Student: The target is a NADAR domain-containing protein from Micromonospora sp. CB01531, and the binder is a 94-residue minibinder.

Target: MVNHHKVIINSFTGEYSFLSNFYQRSFVLWGIEFPTAEHAFQAGKTLDMDERRLIAAVLTPGFAKSMGRQVLLRPYWNEFYRYEVMEEVLQAKFSDPDLLARLEATAPSLLIEGNTWGDQTWGVSRGQGHNLLGWMLMRIRDDVATG

Starting binder: QKKRKEELEKKALKLLMKKYEENGKFSKEDLEAILKELEKEFPDFDFATVAEIVAVSLFKFFKELRKKGLPEEVLKNLLKFAKDFNEVYRRILQ

A model of the two together, with the target as the first chain:
């Protein structure tokens, strides 16, 4: 049984592992089945559909991440497209009714992607960060509740 | 350490190119042969690390073929090979 809601969920592990981009639950985006959100995010670094398919085909999100480091990035990736791609990825992931219900059950907790590897864009590390992953998850949670 | 990883990656890419030049395609047996040869030559790395580097080398190999005009049949074979890689990886980790 999930604990009665916490004020803050700051670790996407255990019962909250479904919030992690590494969570193993496939979904379709761009006509391609991705095993995890991480696969899809890394594939979004390129517009080449064949590169996307190859990234989607590897077993682990770690392999996908390593392949993603080899992509020639789309123009304005760091300034622009990584945010759009992450939102597209999360919308596709949480179109799964079971995952959406689990996400909705986290309301009204603050969702924070806490990490130890220094990501202050998507999460919070050493008490600092923009937590964009957390905010996108909460937006999906709260917007769908109205729809 | 990191130089050894670069050597492994270069060797993996070389083996992939050699198998492609010999056969025009890849098979599950080609993958197994590549992994066995790399494990013998680089016994200082665990299998997960070798497998990760082979996955990166596969992607780099795809990009090299892309520059030379990749036939669609080769792309389909590379996608199948990536899925066969998953099966081999999973089997070995058992």
């Amino acid at each position: 049984m999930v604990n009665h809601h916490k004020v803050i969920i700051n670790s996407f592990t255990g019962e909250y592992s479904f919030l992690s981009n590494f969570y193993q639950r496939s979904f379709v985006l761009w006509g391609i089945e991705f095993p995890t959100a991480e696969h899809a995010f890394q594939a979004g670094k390129t517009l080449d559909m064949d590169e996307r398919r190859l990234i989607a085909a590897v077993l682990t999100p770690g392999f996908a991440k390593s392949m993603g480091r080899q992509v020639l990035l789309r123009p304005y990736w760091n300034e622009f497209y990584r945010y759009e791609v992450m939102e597209e990825v999360l919308q596709a992931k949480f179109s799964d009714p079971d995952l959406l219900a689990r996400l909705e059950a986290t309301a009204p907790s603050l969702l924070i992607e806490g990490n130890t590897w220094g990501d202050q864009t998507w999460g919070v590390s050493r008490g600092q960060g923009h937590n964009l992953l957390g905010w996108m998850l909460m937006r999906i949670r709260d917007d769908v509740a109205t729809g | 350490q990191k130089k050894r990883k670069e050597e492994l990656e270069k060797k993996a890419l070389k083996l992939l190119m050699k198998k492609y030049e010999e056969n025009g395609k890849f098979s599950k047996e080609d993958l197994e042969a590549i992994l066995k040869e790399l494990e013998k030559e680089f016994p200082d790395f665990d299998f997960a690390t070798v497998a990760e580097i082979v996955a990166v080398s596969l992607f780099k190999f795809f990009k090299e073929l892309r520059k030379k005009g990749l036939p669609e049949e080769v792309l389909k074979n590379l996608l199948k090979f990536a899925k066969d890689f998953n099966e081999v990886y999973r089997r070995i980790l058992q």

What is the site like?

Tutor: It is largely helical. The target's hydrophobic L54, V58, L59, F63 and M67 lie alongside acidic D48, D50 and E51 and polar S66 and Q70, facing binder helices 3 and 4. All structures and binding effects here are computed, not measured. Each variant is compared with the reference, the best design so far.

Student: What does E52->D/L79->R do to the binder?

Tutor: It is predicted to destabilize the complex. Binder E52 hydrogen-bonds to target S66, while binder L79 rests against target R53 and L54. Arginine there might repel R53, but the variant has no reliable pose to confirm that.

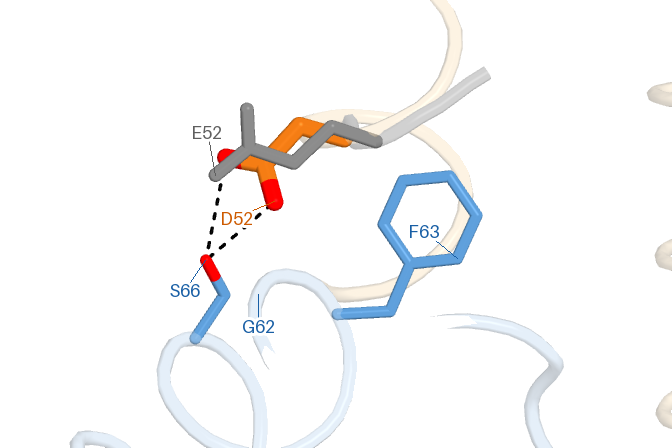
E52->D near target G62, F63 and S66, with the old side chain gray, the new orange and the target blue. The close-ups each come from a single predicted structure, whose polar contacts are dashed; some don't hold up in repeat predictions, and the text doesn't count them.

Student: And F59->I/L79->Y?

Tutor: A predicted loss, with uncertain placement. Binder F59 reaches target E51, L54, I55, M67, Q70 and V71. Isoleucine may underfill that space, though the tyrosine could also be responsible.

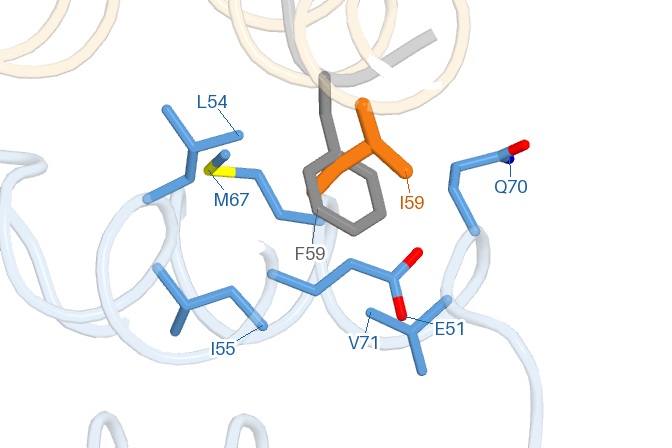
F59->I among target E51, L54, I55, M67, Q70 and V71.

Student: What about E52->S/N86->L?

Tutor: The predicted loss is large. Binder N86 hydrogen-bonds to the backbone of target A57 and L59, which leucine's side chain cannot do, and serine may fall short of target S66. The new contacts are unresolved.

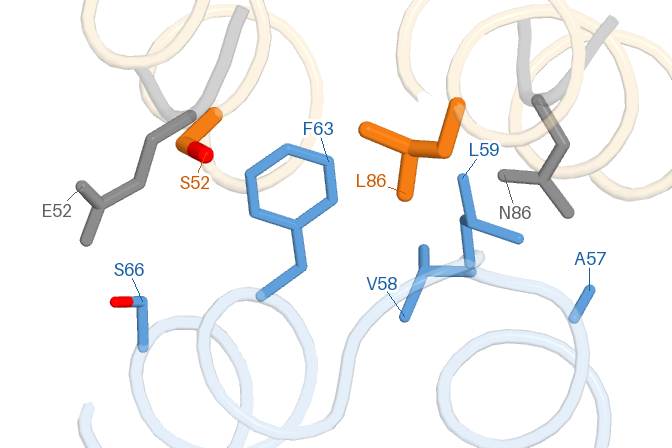
N86->L/E52->S overlaid on the reference pose, near target A57, V58, L59, F63 and S66.

Student: How does V56->N/K63->E fare?

Tutor: It is predicted to destabilize the complex. Binder N56 trades valine's packing for hydrogen bonds to target Q70. However, binder K63's bond to the Q70 backbone disappears, and its replacement puts negative charge near target E51, a plausible cost.

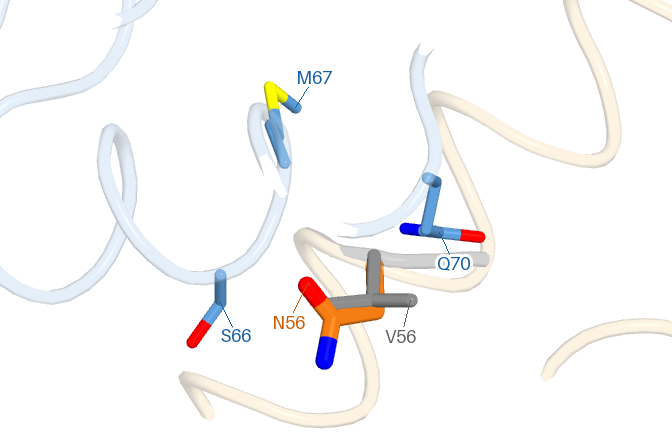
V56->N beside target S66, M67 and Q70.

Student: What happens with A48->E/E52->D?

Tutor: A predicted gain makes this the reference. Binder D52 keeps the hydrogen bond to target S66 and the contact with F63, and binder A51 now meets F63 too. Position 48 only grazes F63, before and after. The shorter acid may let the helix settle closer, but neither mutation is tested alone.

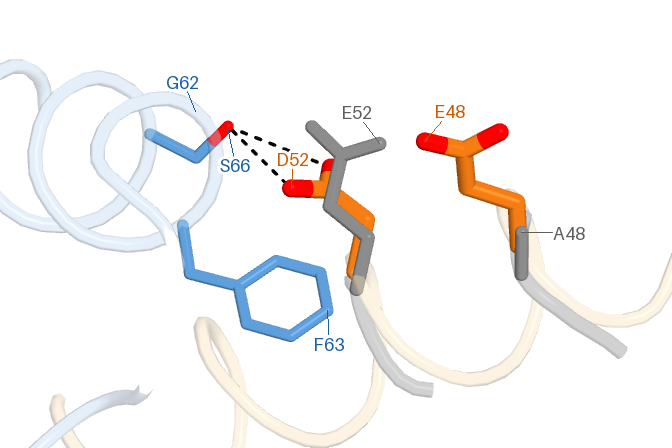
E52->D/A48->E near target G62, F63 and S66.

Student: What about E48->G/L58->F?

Tutor: It is predicted to destabilize the complex strongly. Binder F58 engages target L54 more than leucine does, while G48 loses the faint contact with target F63. Glycine may weaken the helix, or the ring may crowd its neighbors.

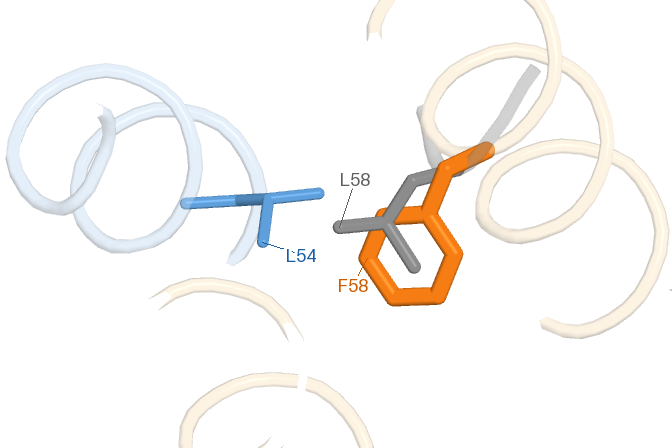
L58->F beside target L54.

Student: And F62->Y alone?

Tutor: That brings a large predicted loss. Either ring lies against target D50, E51 and L54, but binder A51 loses touch with target F63. The added hydroxyl may be poorly accommodated.

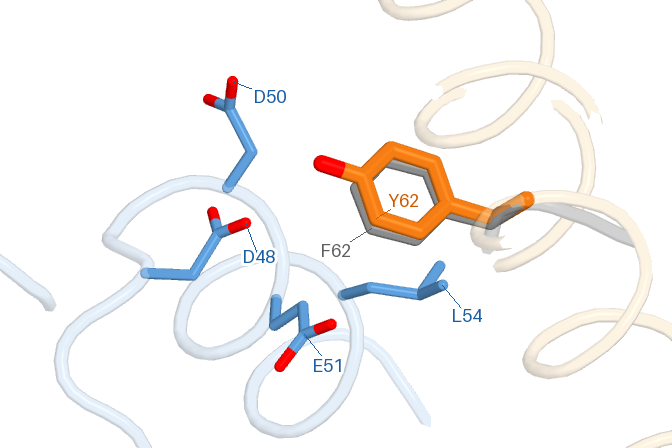
F62->Y near target D48, D50, E51 and L54.

Student: How about F62->W?

Tutor: Also a predicted loss, though smaller than tyrosine's. The ring keeps the same partners, and binder K63 even gains a salt bridge to target E51. The contacts don't explain the result; phenylalanine may simply fit best.

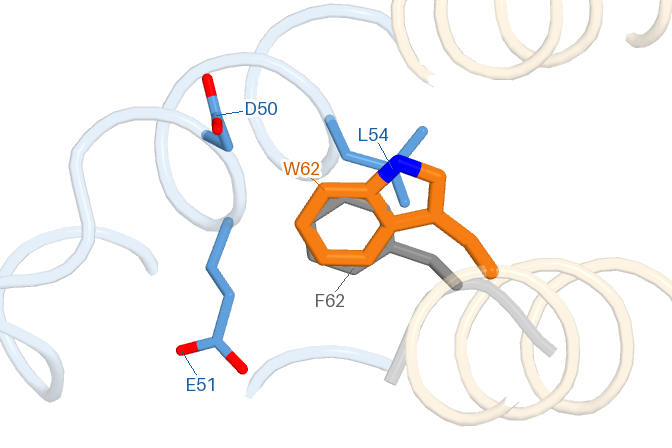
F62->W beside target D50, E51 and L54.

Student: What does L58->V do?

Tutor: It is predicted to destabilize the complex. Binder L58 brushes target L54, whereas valine makes no lasting contact. Its shorter, branched side chain may also support the helix less well.

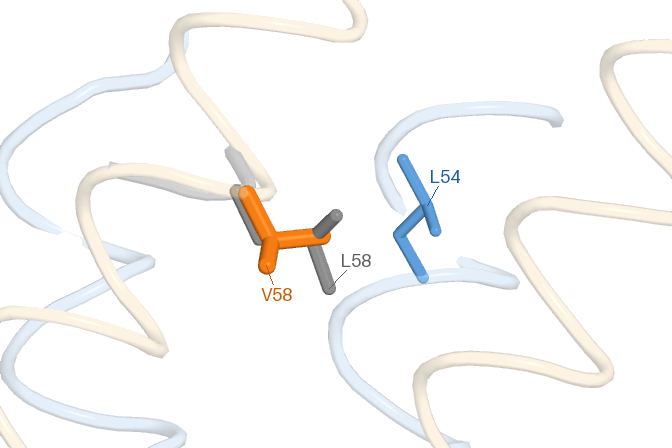
L58->V near target L54.

Student: And D52->W?

Tutor: The predicted loss is large, and the binder's placement becomes unclear. Tryptophan probably cannot reproduce aspartate's hydrogen bond to target S66, and may be too bulky beside F63.

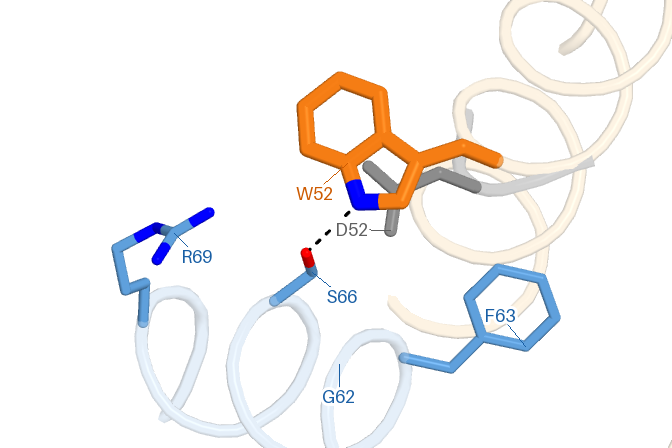
D52->W near target G62, F63, S66 and R69.

Student: What about D52->S/K63->G?

Tutor: This is predicted to destabilize the complex greatly. The mutations replace side chains that hydrogen-bond to target S66 and the Q70 backbone. Both anchors may be gone, though no dependable pose emerges.

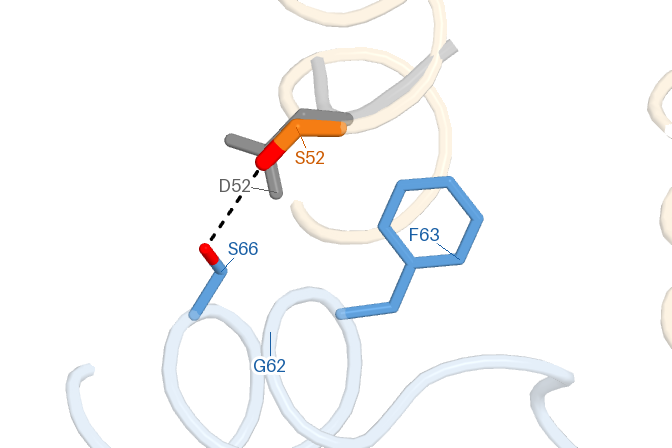
D52->S near target G62, F63 and S66.

Student: How does K63->A/L79->A compare?

Tutor: It gives a large predicted loss, with the geometry unresolved. Alanine cannot supply lysine's bond to the target's Q70 backbone, and offers less surface than leucine to target R53 and L54.

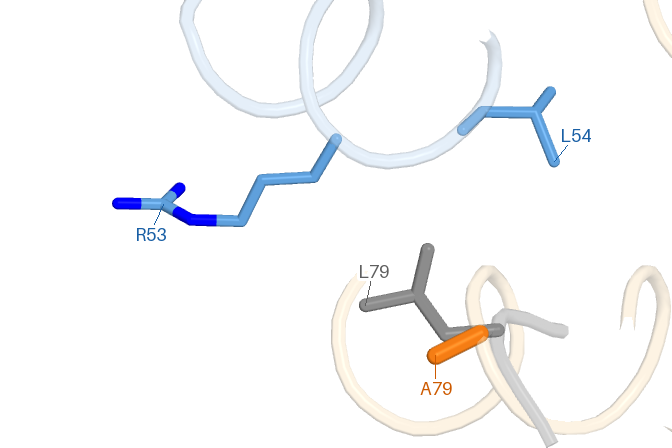
L79->A beside target R53 and L54.

Student: And F62->R/R90->F?

Tutor: A large predicted loss, without a trustworthy pose. Arginine might seem suited to target D50 and E51, but it gives up the ring against L54. Binder R90's contact with target L59 is also at stake, so the cause is ambiguous.

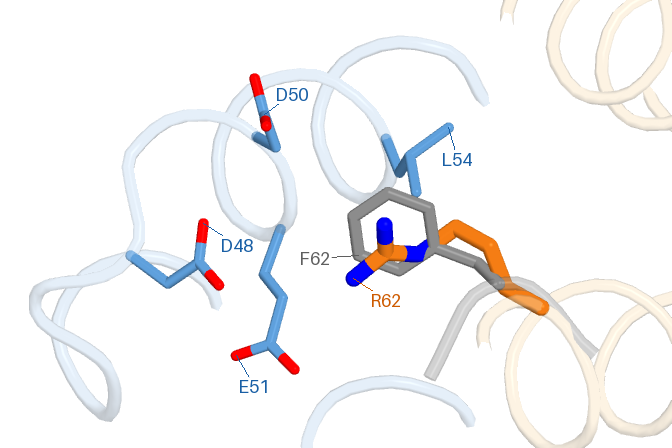
F62->R near target D48, D50, E51 and L54.

Student: What comes of A55->K/L79->I?

Tutor: It is predicted to destabilize the complex severely. Binder A55 sits against target F63, where lysine may not fit, and isoleucine reshapes the surface facing target R53 and L54. The resulting arrangement is uncertain.

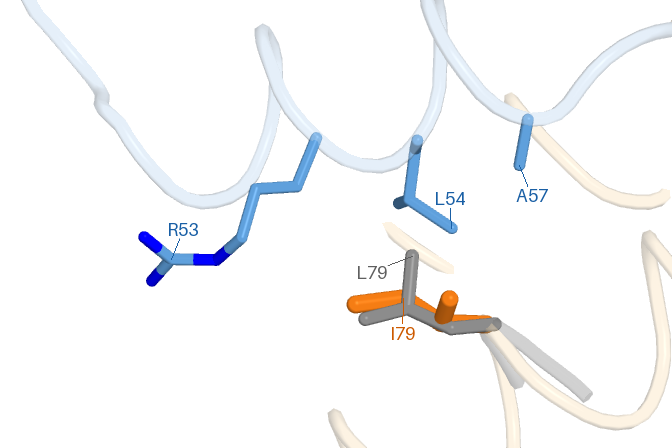
L79->I near target R53, L54 and A57.

Student: What about F61->L?

Tutor: It is predicted to stabilize the complex and becomes the reference. Neither residue makes sustained contact with the target, so the interface offers no explanation. Packing within the binder may improve.

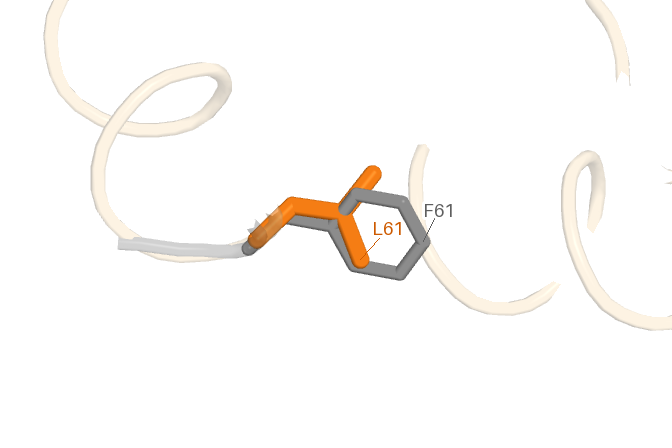
F61->L, with no target residue close enough to draw.

Student: And E48->M/L75->M?

Tutor: A predicted loss. Binder M75 meets target D50 just as leucine does, while M48 drops the marginal contact with target F63. Such small differences don't identify a cause.

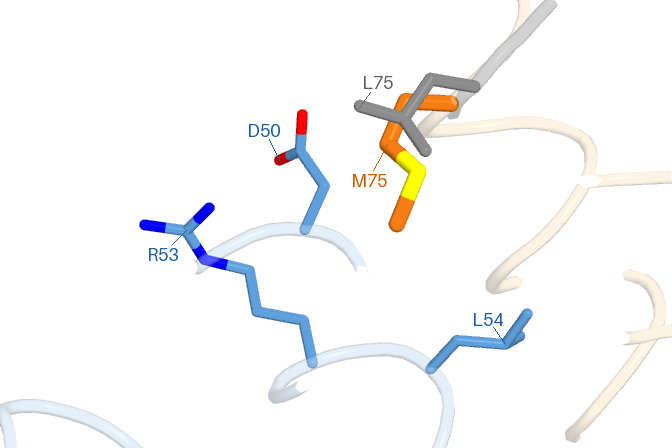
L75->M near target D50, R53 and L54.

Student: How does L78->F/A82->L fare?

Tutor: A large predicted gain makes it the reference. Binder A82 contacts only target A57, but L82 reaches L54, A57, V58 and M67. Binder R66 adds a salt bridge to target E51, and binder L75 now meets target L54. Position 78 only skims L54 either way. Leucine filling a hydrophobic gap is the likely reason, though the phenylalanine may contribute.

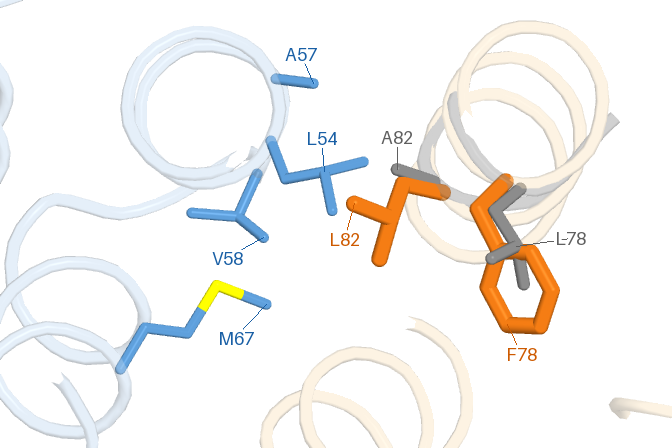
A82->L/L78->F near target L54, A57, V58 and M67.

Student: What about F59->G/N86->M?

Tutor: It is predicted to destabilize the complex sharply, leaving no credible pose. Glycine removes the ring spanning target L54, M67 and their neighbors, and methionine cannot replace asparagine's bonds to the target backbone.

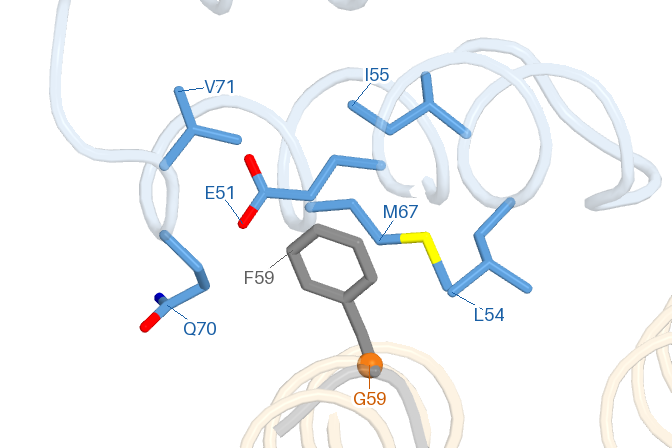
F59->G overlaid on the reference pose, among target E51, L54, I55, M67, Q70 and V71.

Student: Which design comes out best overall?

Tutor: The one carrying A48->E/E52->D/F61->L/L78->F/A82->L, a large predicted gain over the start, with a confidently modelled interface.

Its sequence: QKKRKEELEKKALKLLMKKYEENGKFSKEDLEAILKELEKEFPDFDFETVADIVAVSLFKLFKELRKKGLPEEVLKNFLKFLKDFNEVYRRILQ

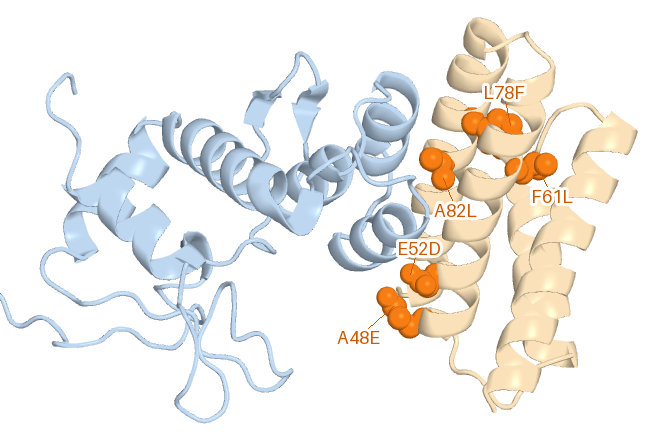
The whole final complex, with the target pale blue, the binder pale orange and the changed side chains as orange spheres.

Student: So what does this target want from a binder?

Tutor: The predictions favor a hydrophobic center around target L54 and M67, supplied by binder F59, F62, L79 and L82. Target F63 is met by small alanines at binder 51 and 55 and aromatic F85 and Y89.

Around that center, they favor keeping polar anchors: binder D52 for target S66, binder N86 and K63 for the target backbone, and binder R66 for acidic target D48, D50 and E51. Away from direct packing, leucine is preferred to valine at binder 58 and to phenylalanine at 61.

They disfavor tryptophan at binder 52 and tyrosine or tryptophan at 62. Glycine in helix 3, negative charge near target E51 and replacing binder L79 also look risky, although that evidence comes only from paired mutations.